# Minibinder swaps against Agrilus general odorant-binding protein 83a

The target was general odorant-binding protein 83a from Agrilus.

Target sequence: MTTVTYFVAAVLLFCYYTNTNALLENYPPPEVLEYLKPYHTICTEKIGVSDDEVKNYKIEDNSEKMMCYMRCLGLESKWLTPDNKLQIDYIMETRLDSIADLVKNIVDNCKDVPDGTHECEKAYNLHKCAAKIEPERWFLP

Starting binder sequence: SLEAQLRIVQGQLAIVEEKMRRLREQLAVYQASPYVKDEEIRGVEERIRQLQGLADFLRALIEMLREEIAAS

Predicted structure:
Amino acid sequence: MTTVTYFVAAVLLFCYYTNTNALLENYPPPEVLEYLKPYHTICTEKIGVSDDEVKNYKIEDNSEKMMCYMRCLGLESKWLTPDNKLQIDYIMETRLDSIADLVKNIVDNCKDVPDGTHECEKAYNLHKCAAKIEPERWFLP
Amino acid sequence: SLEAQLRIVQGQLAIVEEKMRRLREQLAVYQASPYVKDEEIRGVEERIRQLQGLADFLRALIEMLREEIAAS
Repeated sequence: MTTVTYFVAAVLLFCYYTNTNALLENYPPPEVLEYLKPYHTICTEKIGVSDDEVKNYKIEDNSEKMMCYMRCLGLESKWLTPDNKLQIDYIMETRLDSIADLVKNIVDNCKDVPDGTHECEKAYNLHKCAAKIEPERWFLP
Repeated sequence: SLEAQLRIVQGQLAIVEEKMRRLREQLAVYQASPYVKDEEIRGVEERIRQLQGLADFLRALIEMLREEIAAS
């Protein structure tokens, strides 16, 4: 066995190591970003939220503007009805395959979040729950 | 054998090159997105840079193997 043979084996192990770290680095999937883009565009305009405010958003921010941005996303996507009901059958039927497990986990754990007192608060409570259940995969579109 | 080693390294280079191609497509979508964080974009850029370095190394190893085969 030559020195080159040992070197090739070491390189193959290094290639394997670098390739096995790809799962979390490939998130969010591009198809999910494209799916959400129309809702982002509509709701940033309607609510008056900038792209930077969305990009830099932290879930501890419970301002009315940000809560209502989240409700706008829910209404435009038809995930929420105007009376703040989560459309579970629709969500499960229309979810993208690449995030099907993520969506199921969020629905199963977050469907019973409180309505709150403000009309936009339930949408915020849903996103806050999602961020708690899926801290590595949750993001604000 | 050296020929078998060459084929293995060539296969790895092809895998690395395909992964870089997919990452460059992903990067283009991320850069066009209004809500992907800069740190996620930089993470993909860094991964492409790492894979490019690995591809360059594998190309050099392929040349070394070809020279050893030719000399044998």

All structures and effects on binding described here were computed predictions, not measurements.

1. The first mutant carried Val36Ser, in the loop between the binder's two helices. The template (the best design so far, here the starting sequence) had no reliable placement on the target, so Val36 had no assignable contacts. Predicted binding after the swap was reduced. The mutant could not be placed either, leaving the cost of a small polar side chain here unexplained.

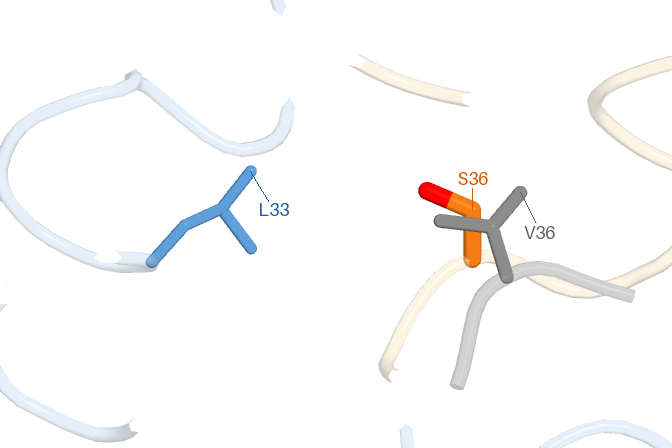
Val36Ser near target Leu33, with the old side chain gray, the new one orange and target residues blue. The close-ups each come from a single predicted structure, whose polar contacts are dashed; some don't hold up in repeat predictions, and the text doesn't count them.

2. Leu61His replaced a helix 2 leucine, whose partners were unknown, with a more polar ring. Modelled binding with this swap held about level, and the template was kept. The binder's position remained uncertain, so the tie said little about what this site preferred.

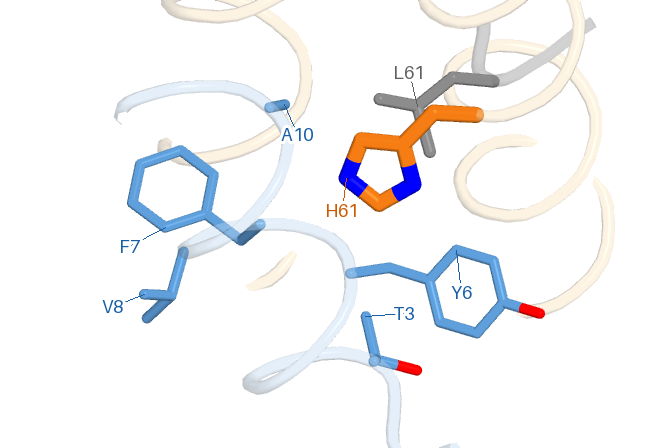
Leu61His with target Thr3, Tyr6, Phe7, Val8 and Ala10.

3. Lys37Ile removed a positive charge from the loop, and Leu65Ala shortened a helix 2 side chain. Neither old residue had defined contacts. With both engineered in, the binder was predicted to be a looser partner. No dependable arrangement emerged to show which swap was responsible.

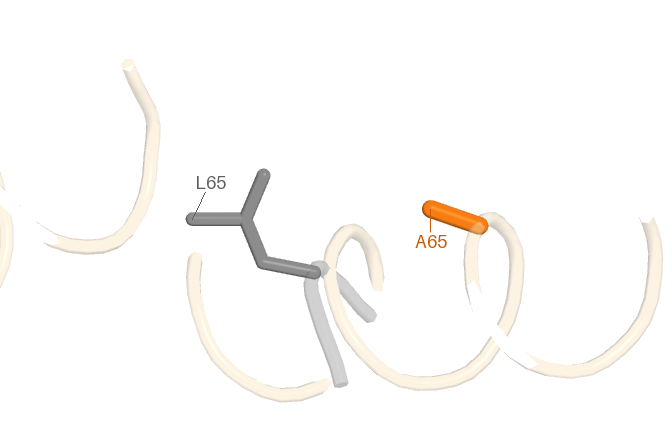
Leu65Ala, with the old binder laid onto the new pose and no target residue close enough to draw.

4. Ala32Val in helix 1 came with Leu54Lys and Glu68Ile in helix 2, all at sites with unresolved contacts. This combination tended to worsen predicted binding. Helix 2 had gained a charge at one site and lost one at another, but the complex was too uncertain to tie the result to any one swap.

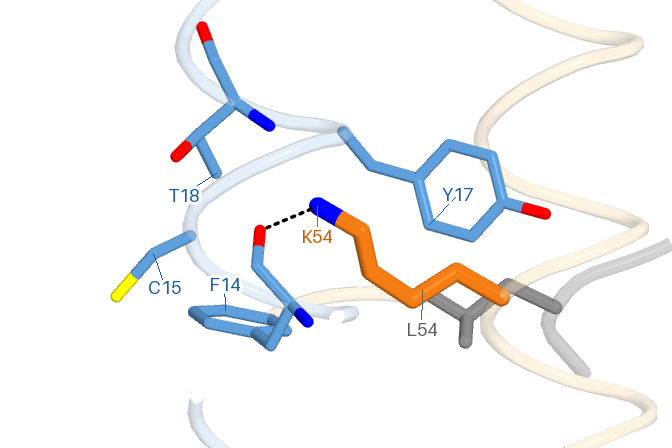
Leu54Lys with target Phe14, Cys15, Tyr17 and Thr18.

5. Asp38Trp and Leu58Trp put large aromatic rings at two helix 2 positions with no known target neighbors. Computed binding after the pair was reduced. The mutant found no settled position, so it was unclear whether one tryptophan or both were poorly tolerated.

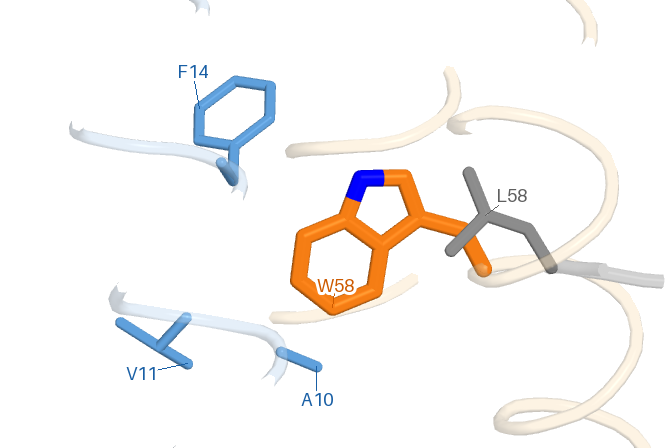
Leu58Trp with target Ala10, Val11 and Phe14.

6. Val36Asp gave the loop an acid in place of valine, whose contacts were still undefined. Predicted binding with the swap worsened. The model offered no trustworthy contacts, but since serine had also lost ground here, the position seemed to prefer a nonpolar side chain.

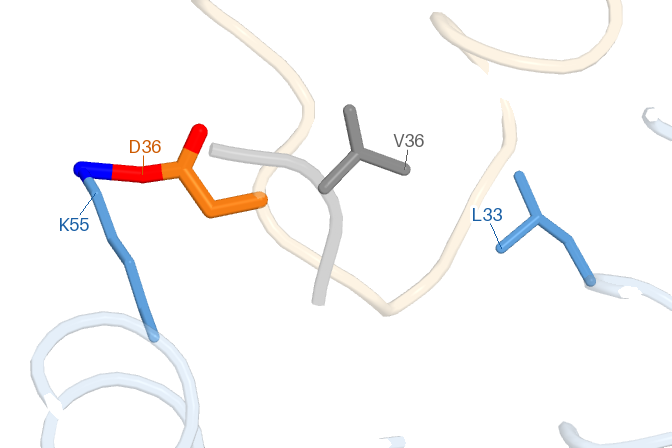
Val36Asp with target Leu33 and Lys55.

7. Pro34Ala removed a rigid ring from the loop, and Phe57Met exchanged a helix 2 aromatic for a flexible nonpolar chain. What the old residues touched was unknown. With these swaps built in, the binder was expected to be an essentially unchanged partner. Its placement stayed unresolved, and neither swap was carried forward.

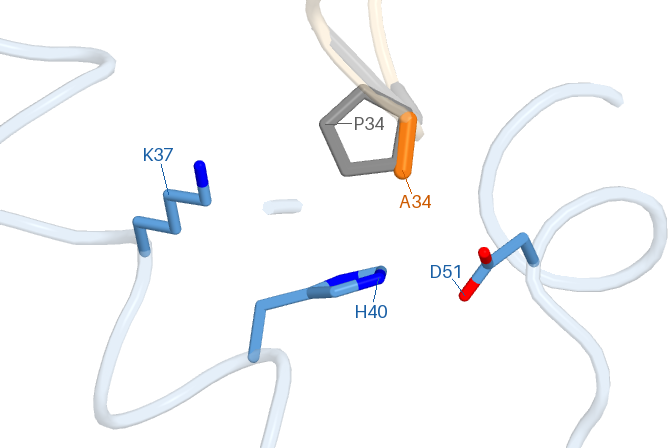
Pro34Ala with target Lys37, His40 and Asp51.

8. Lys19Met and Ser33Asp in helix 1, with Val44Glu in helix 2, made the binder more negative at sites without assigned partners. The set tended to worsen modelled binding. The shift in charge may have mattered, but there was no credible interface against which to check that idea.

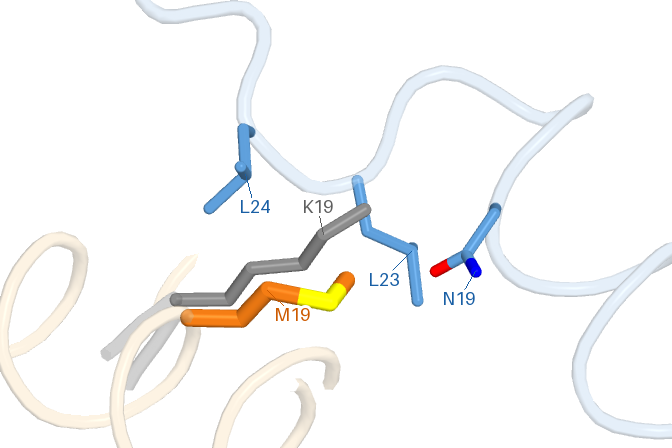
Lys19Met with target Asn19, Leu23 and Leu24.

9. Tyr35His put a smaller polar ring in place of the loop tyrosine, which had no established contacts. Predicted binding after the swap was reduced, and the starting sequence remained the template. The histidine could not be located reliably against the target, so contacts did not explain the loss.

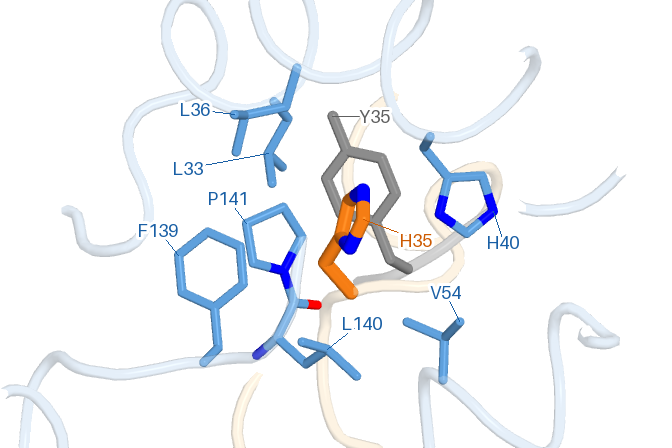
Tyr35His with target Leu33, Leu36, His40, Phe139 and Pro141.

10. Tyr35Met replaced the same unplaced tyrosine with a flexible, nonpolar side chain. Predicted binding with this swap improved, and the mutant became the template. The binder now took up a defined position, with Met35 nestled among target Leu33, Leu36, Lys37, His40 and Pro141. Methionine could probably adapt to this largely nonpolar patch in a way that the flat, more polar rings of tyrosine and histidine could not. As the only swap, it could be credited with the gain.

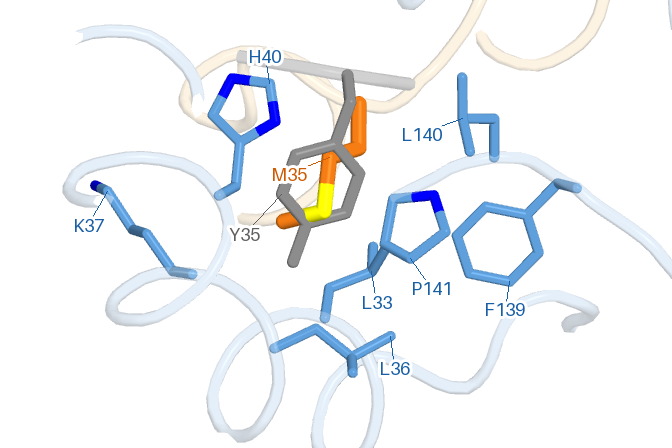
Tyr35Met with target Leu33, Leu36, Lys37, His40, Phe139 and Pro141.

11. Gln5Ser in helix 1 was paired with Leu51Ile in helix 2. Gln5 had only grazed target Val4, and Leu51 had no consistent partner. With both introduced, the binder was predicted to be much the same partner, and the template stayed. Ser5 made no lasting contact, while Ile51 brushed target Thr20. Trading one marginal contact for another probably changed too little to matter.

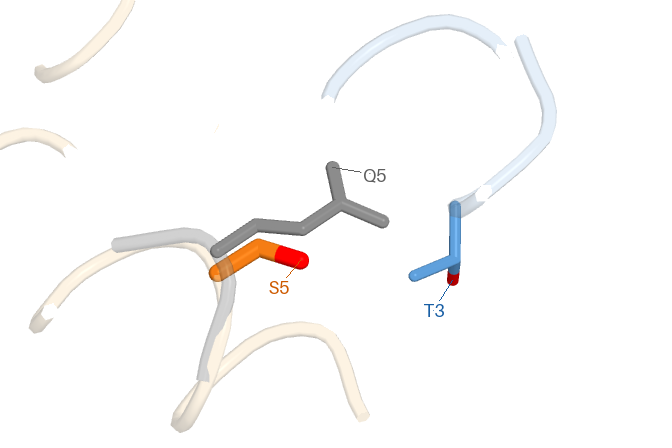
Gln5Ser near target Thr3, with the old binder laid onto the new pose.

12. Ile8Tyr and Tyr30Asn in helix 1 came with Lys37Glu in the loop. Ile8 had no regular contact, and binder Lys37 only skimmed target Lys55. Tyr30 had hydrogen-bonded to the backbone of target Tyr27 and Pro28 and rested against target Pro28 and Leu33. The three swaps tended to worsen predicted binding, and the binder lost its defined position. Asparagine lacks both the reach and the broad ring of tyrosine, which made Tyr30Asn a plausible cause, although the other swaps could have contributed.

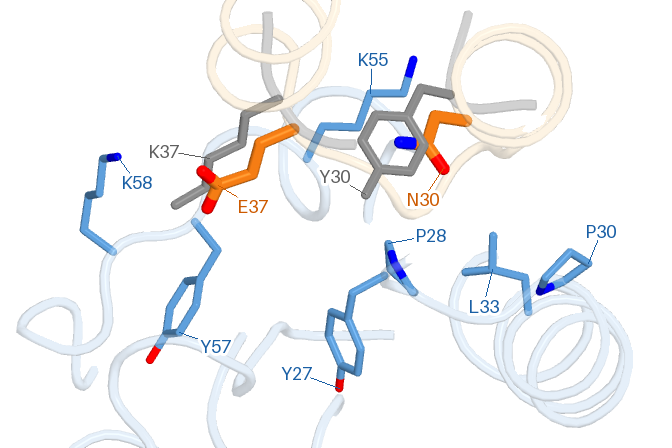
Binder swaps Tyr30Asn and Lys37Glu with target Tyr27, Pro28, Leu33 and Lys55.

13. Val36Glu in the loop was combined with Leu58Val in helix 2. Val36 had leaned on target Leu33, while Leu58 had no persistent contact. Computed binding after the pair was reduced, and the placement again became uncertain. A carboxylate would be a poor neighbor for leucine, in keeping with the losses for serine and aspartate at position 36, but the effect of Leu58Val was not separated out.

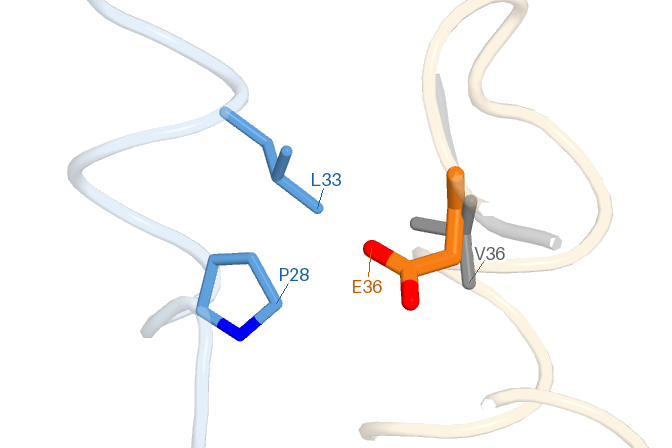
Val36Glu with target Pro28 and Leu33.

14. Pro34Gly freed the loop backbone, and Glu40Lys reversed a charge in helix 2. Pro34 had sat against target His40 and Asp51, and Glu40 had just reached target Pro28. Modelled binding with the pair improved, and both entered the template. Lys40 hydrogen-bonded to the backbone of target Leu24 and Tyr27, while Gly34 made only glancing contacts with target Lys37, His40, Asp51, Val54 and Lys55. Binder Val29 and Ser33 also settled onto target Leu33, and binder Ala32 gained a backbone hydrogen bond to target Lys37. Lysine can donate hydrogen bonds to backbone carbonyls, as a charged glutamate cannot, and glycine may have let the end of helix 1 sit closer. Either could have produced the gain.

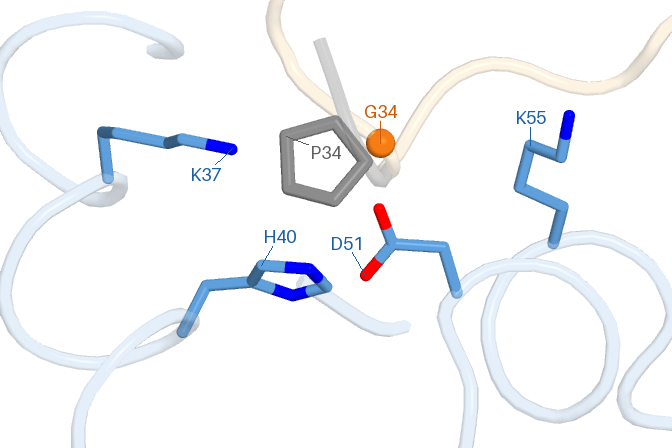
Pro34Gly with target Lys37, His40, Asp51 and Lys55.

15. Glu68Asp shortened an acid near the end of helix 2 that had hydrogen-bonded to target Thr3. With this swap in place, the binder was expected to be a roughly unchanged partner, and the template kept glutamate. Asp68 also bonded to target Thr3, suggesting that a carboxylate on either length of chain could serve.

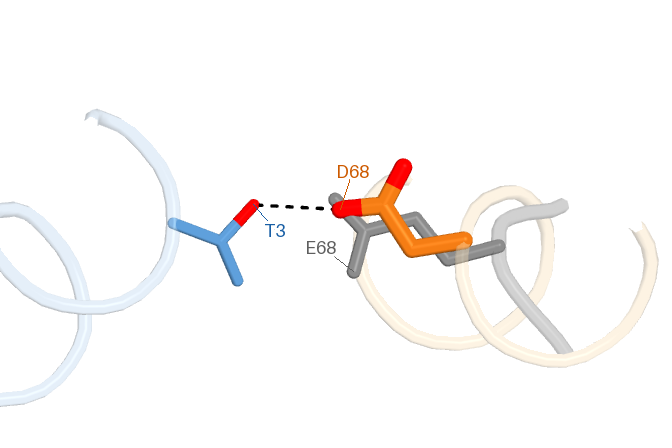
Glu68Asp with target Thr3.

16. Ile15Leu in helix 1 came with Met64Gln in helix 2. Ile15 had lain against target Phe14, and Met64 against target Tyr6. The pair tended to leave predicted binding alone and was not adopted. Leu15 kept the contact with target Phe14, while Gln64 gave up the aromatic neighbor for a hydrogen bond to target Thr3. The first swap was conservative, and the second may have been an even trade.

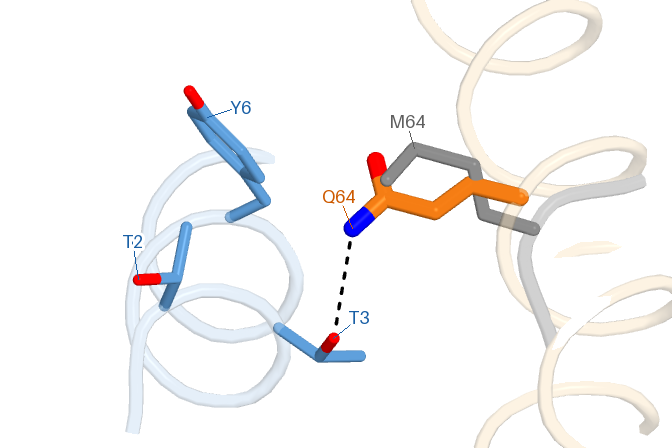
Met64Gln with target Thr2, Thr3 and Tyr6.

17. Gln5Met in helix 1 was paired with Asp38Trp at the start of helix 2. In this template Gln5 lightly touched target Thr3, and Asp38 formed a salt bridge with target Lys55. Predicted binding after the swaps was improved, and the mutant became the template. Met5 rested on target Phe7. Trp38 hydrogen-bonded to target Asp52, lay along target Lys55 and made a backbone-to-backbone hydrogen bond with that lysine. Binder Lys37 gained a hydrogen bond to the backbone of target Trp138 and contact with target Phe139, although binder Val29 came away from target Leu33. The added packing and hydrogen bonds probably outweighed the lost salt bridge, but neither swap was tested alone. Asp38Trp had also appeared in mutant 5, where Leu58Trp or the absence of Met35 may have accounted for the opposite result.

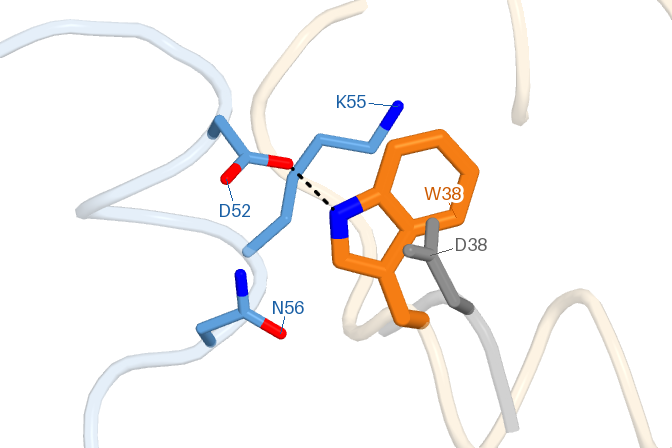
Asp38Trp with target Asp52, Lys55 and Asn56.

18. Gln12Met, Val16Ile and Gln31Asn all fell in helix 1. Gln12 and Val16 had both pressed on target Phe14, and Gln31 had grazed target Lys55. The set tended to improve computed binding, and all three were carried forward. Met12 spread across target Ala10, Val11 and Phe14, while Ile16 and Asn31 kept their predecessors' contacts. Elsewhere, binder Met64 gained contact with target Thr3, and binder Leu51 lost contact with target Tyr17. Fuller nonpolar coverage of this greasy target helix was the likeliest reason, though the share due to each swap was unknown.

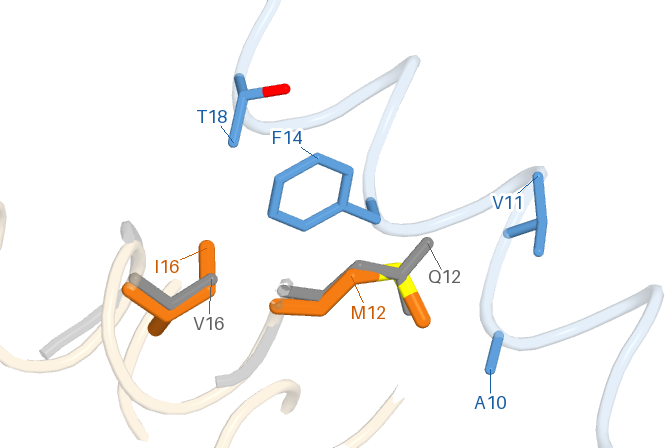
Gln12Met and Val16Ile with target Ala10, Val11, Phe14 and Thr18.

19. Ile16Trp in helix 1 was combined with Lys37Asp in the loop. Ile16 had rested on target Phe14, and binder Lys37 had bonded to the backbone of target Trp138 and lain against target Phe139. With both engineered in, the binder was predicted to be a far looser partner, and the template stood. Trp16 reached target Leu13 as well as Phe14, but Asp37 lost the lysine's contacts and sat against target Lys55 instead. Binder Met64 also left target Thr3. A short acid can reproduce neither lysine's long nonpolar stem nor its donor group, which may explain the drop. The bulky tryptophan could also have shifted the helices.

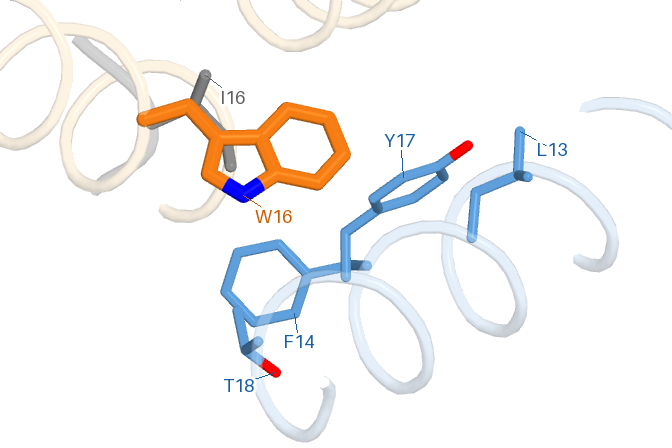
Ile16Trp with target Leu13, Phe14, Tyr17 and Thr18.

The best design overall was mutant 18, which carried Gln5Met, Gln12Met, Val16Ile, Gln31Asn, Pro34Gly, Tyr35Met, Asp38Trp and Glu40Lys. Its predicted binding was far better than that of the starting binder, and its interface was modelled with confidence.

Final binder sequence: SLEAMLRIVQGMLAIIEEKMRRLREQLAVYNASGMVKWEKIRGVEERIRQLQGLADFLRALIEMLREEIAAS

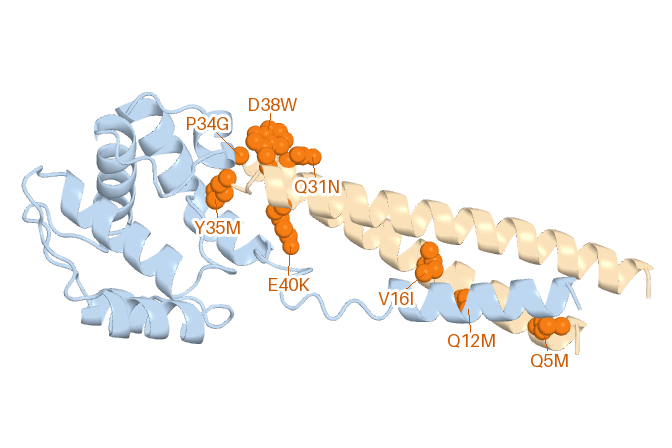
The whole final complex, with the target pale blue, the binder pale orange and side chains that differ from the start as orange spheres.

For this target, the predictions most clearly favored a flexible, nonpolar side chain at binder position 35. Met35, the only swap to bring a gain on its own, ended among target Leu33, Leu36, Lys37, His40, Phe139 and Pro141. Beside it, the models favored nonpolar Val36 and aromatic Tyr30 against target Leu33, with the tyrosine also bonding to the target backbone. Long hydrogen-bond donors appeared to suit the backbone of the target's loops: binder Lys37 reached target Trp138, and binder Lys40 reached target Leu24, Glu25 and Tyr27. Binder Gly34, and Trp38 against target Asp52, Lys55 and Asn56, were each favored as part of a pair.

Along the target's N-terminal helix, the predictions favored medium-sized nonpolar side chains. Binder Met5, Ile8 and Val9 covered target Phe7, and binder Met12, Ile15 and Ile16 covered target Phe14. From helix 2, binder Leu54, Phe57, Leu58, Leu61, Met64 and Leu65 lined the target from Thr3 to Tyr17. Polar contacts flanked that strip, with binder Arg47 (never varied) forming a salt bridge to target Glu25 and either acid at position 68 bonding to target Thr3.

The predictions disfavored tyrosine or histidine at binder position 35 and polar or acidic residues at 36. With less certainty, since these swaps came only in combinations, they also argued against replacing binder Lys37 or Leu58, shortening Tyr30, or putting a ring as large as tryptophan at position 16.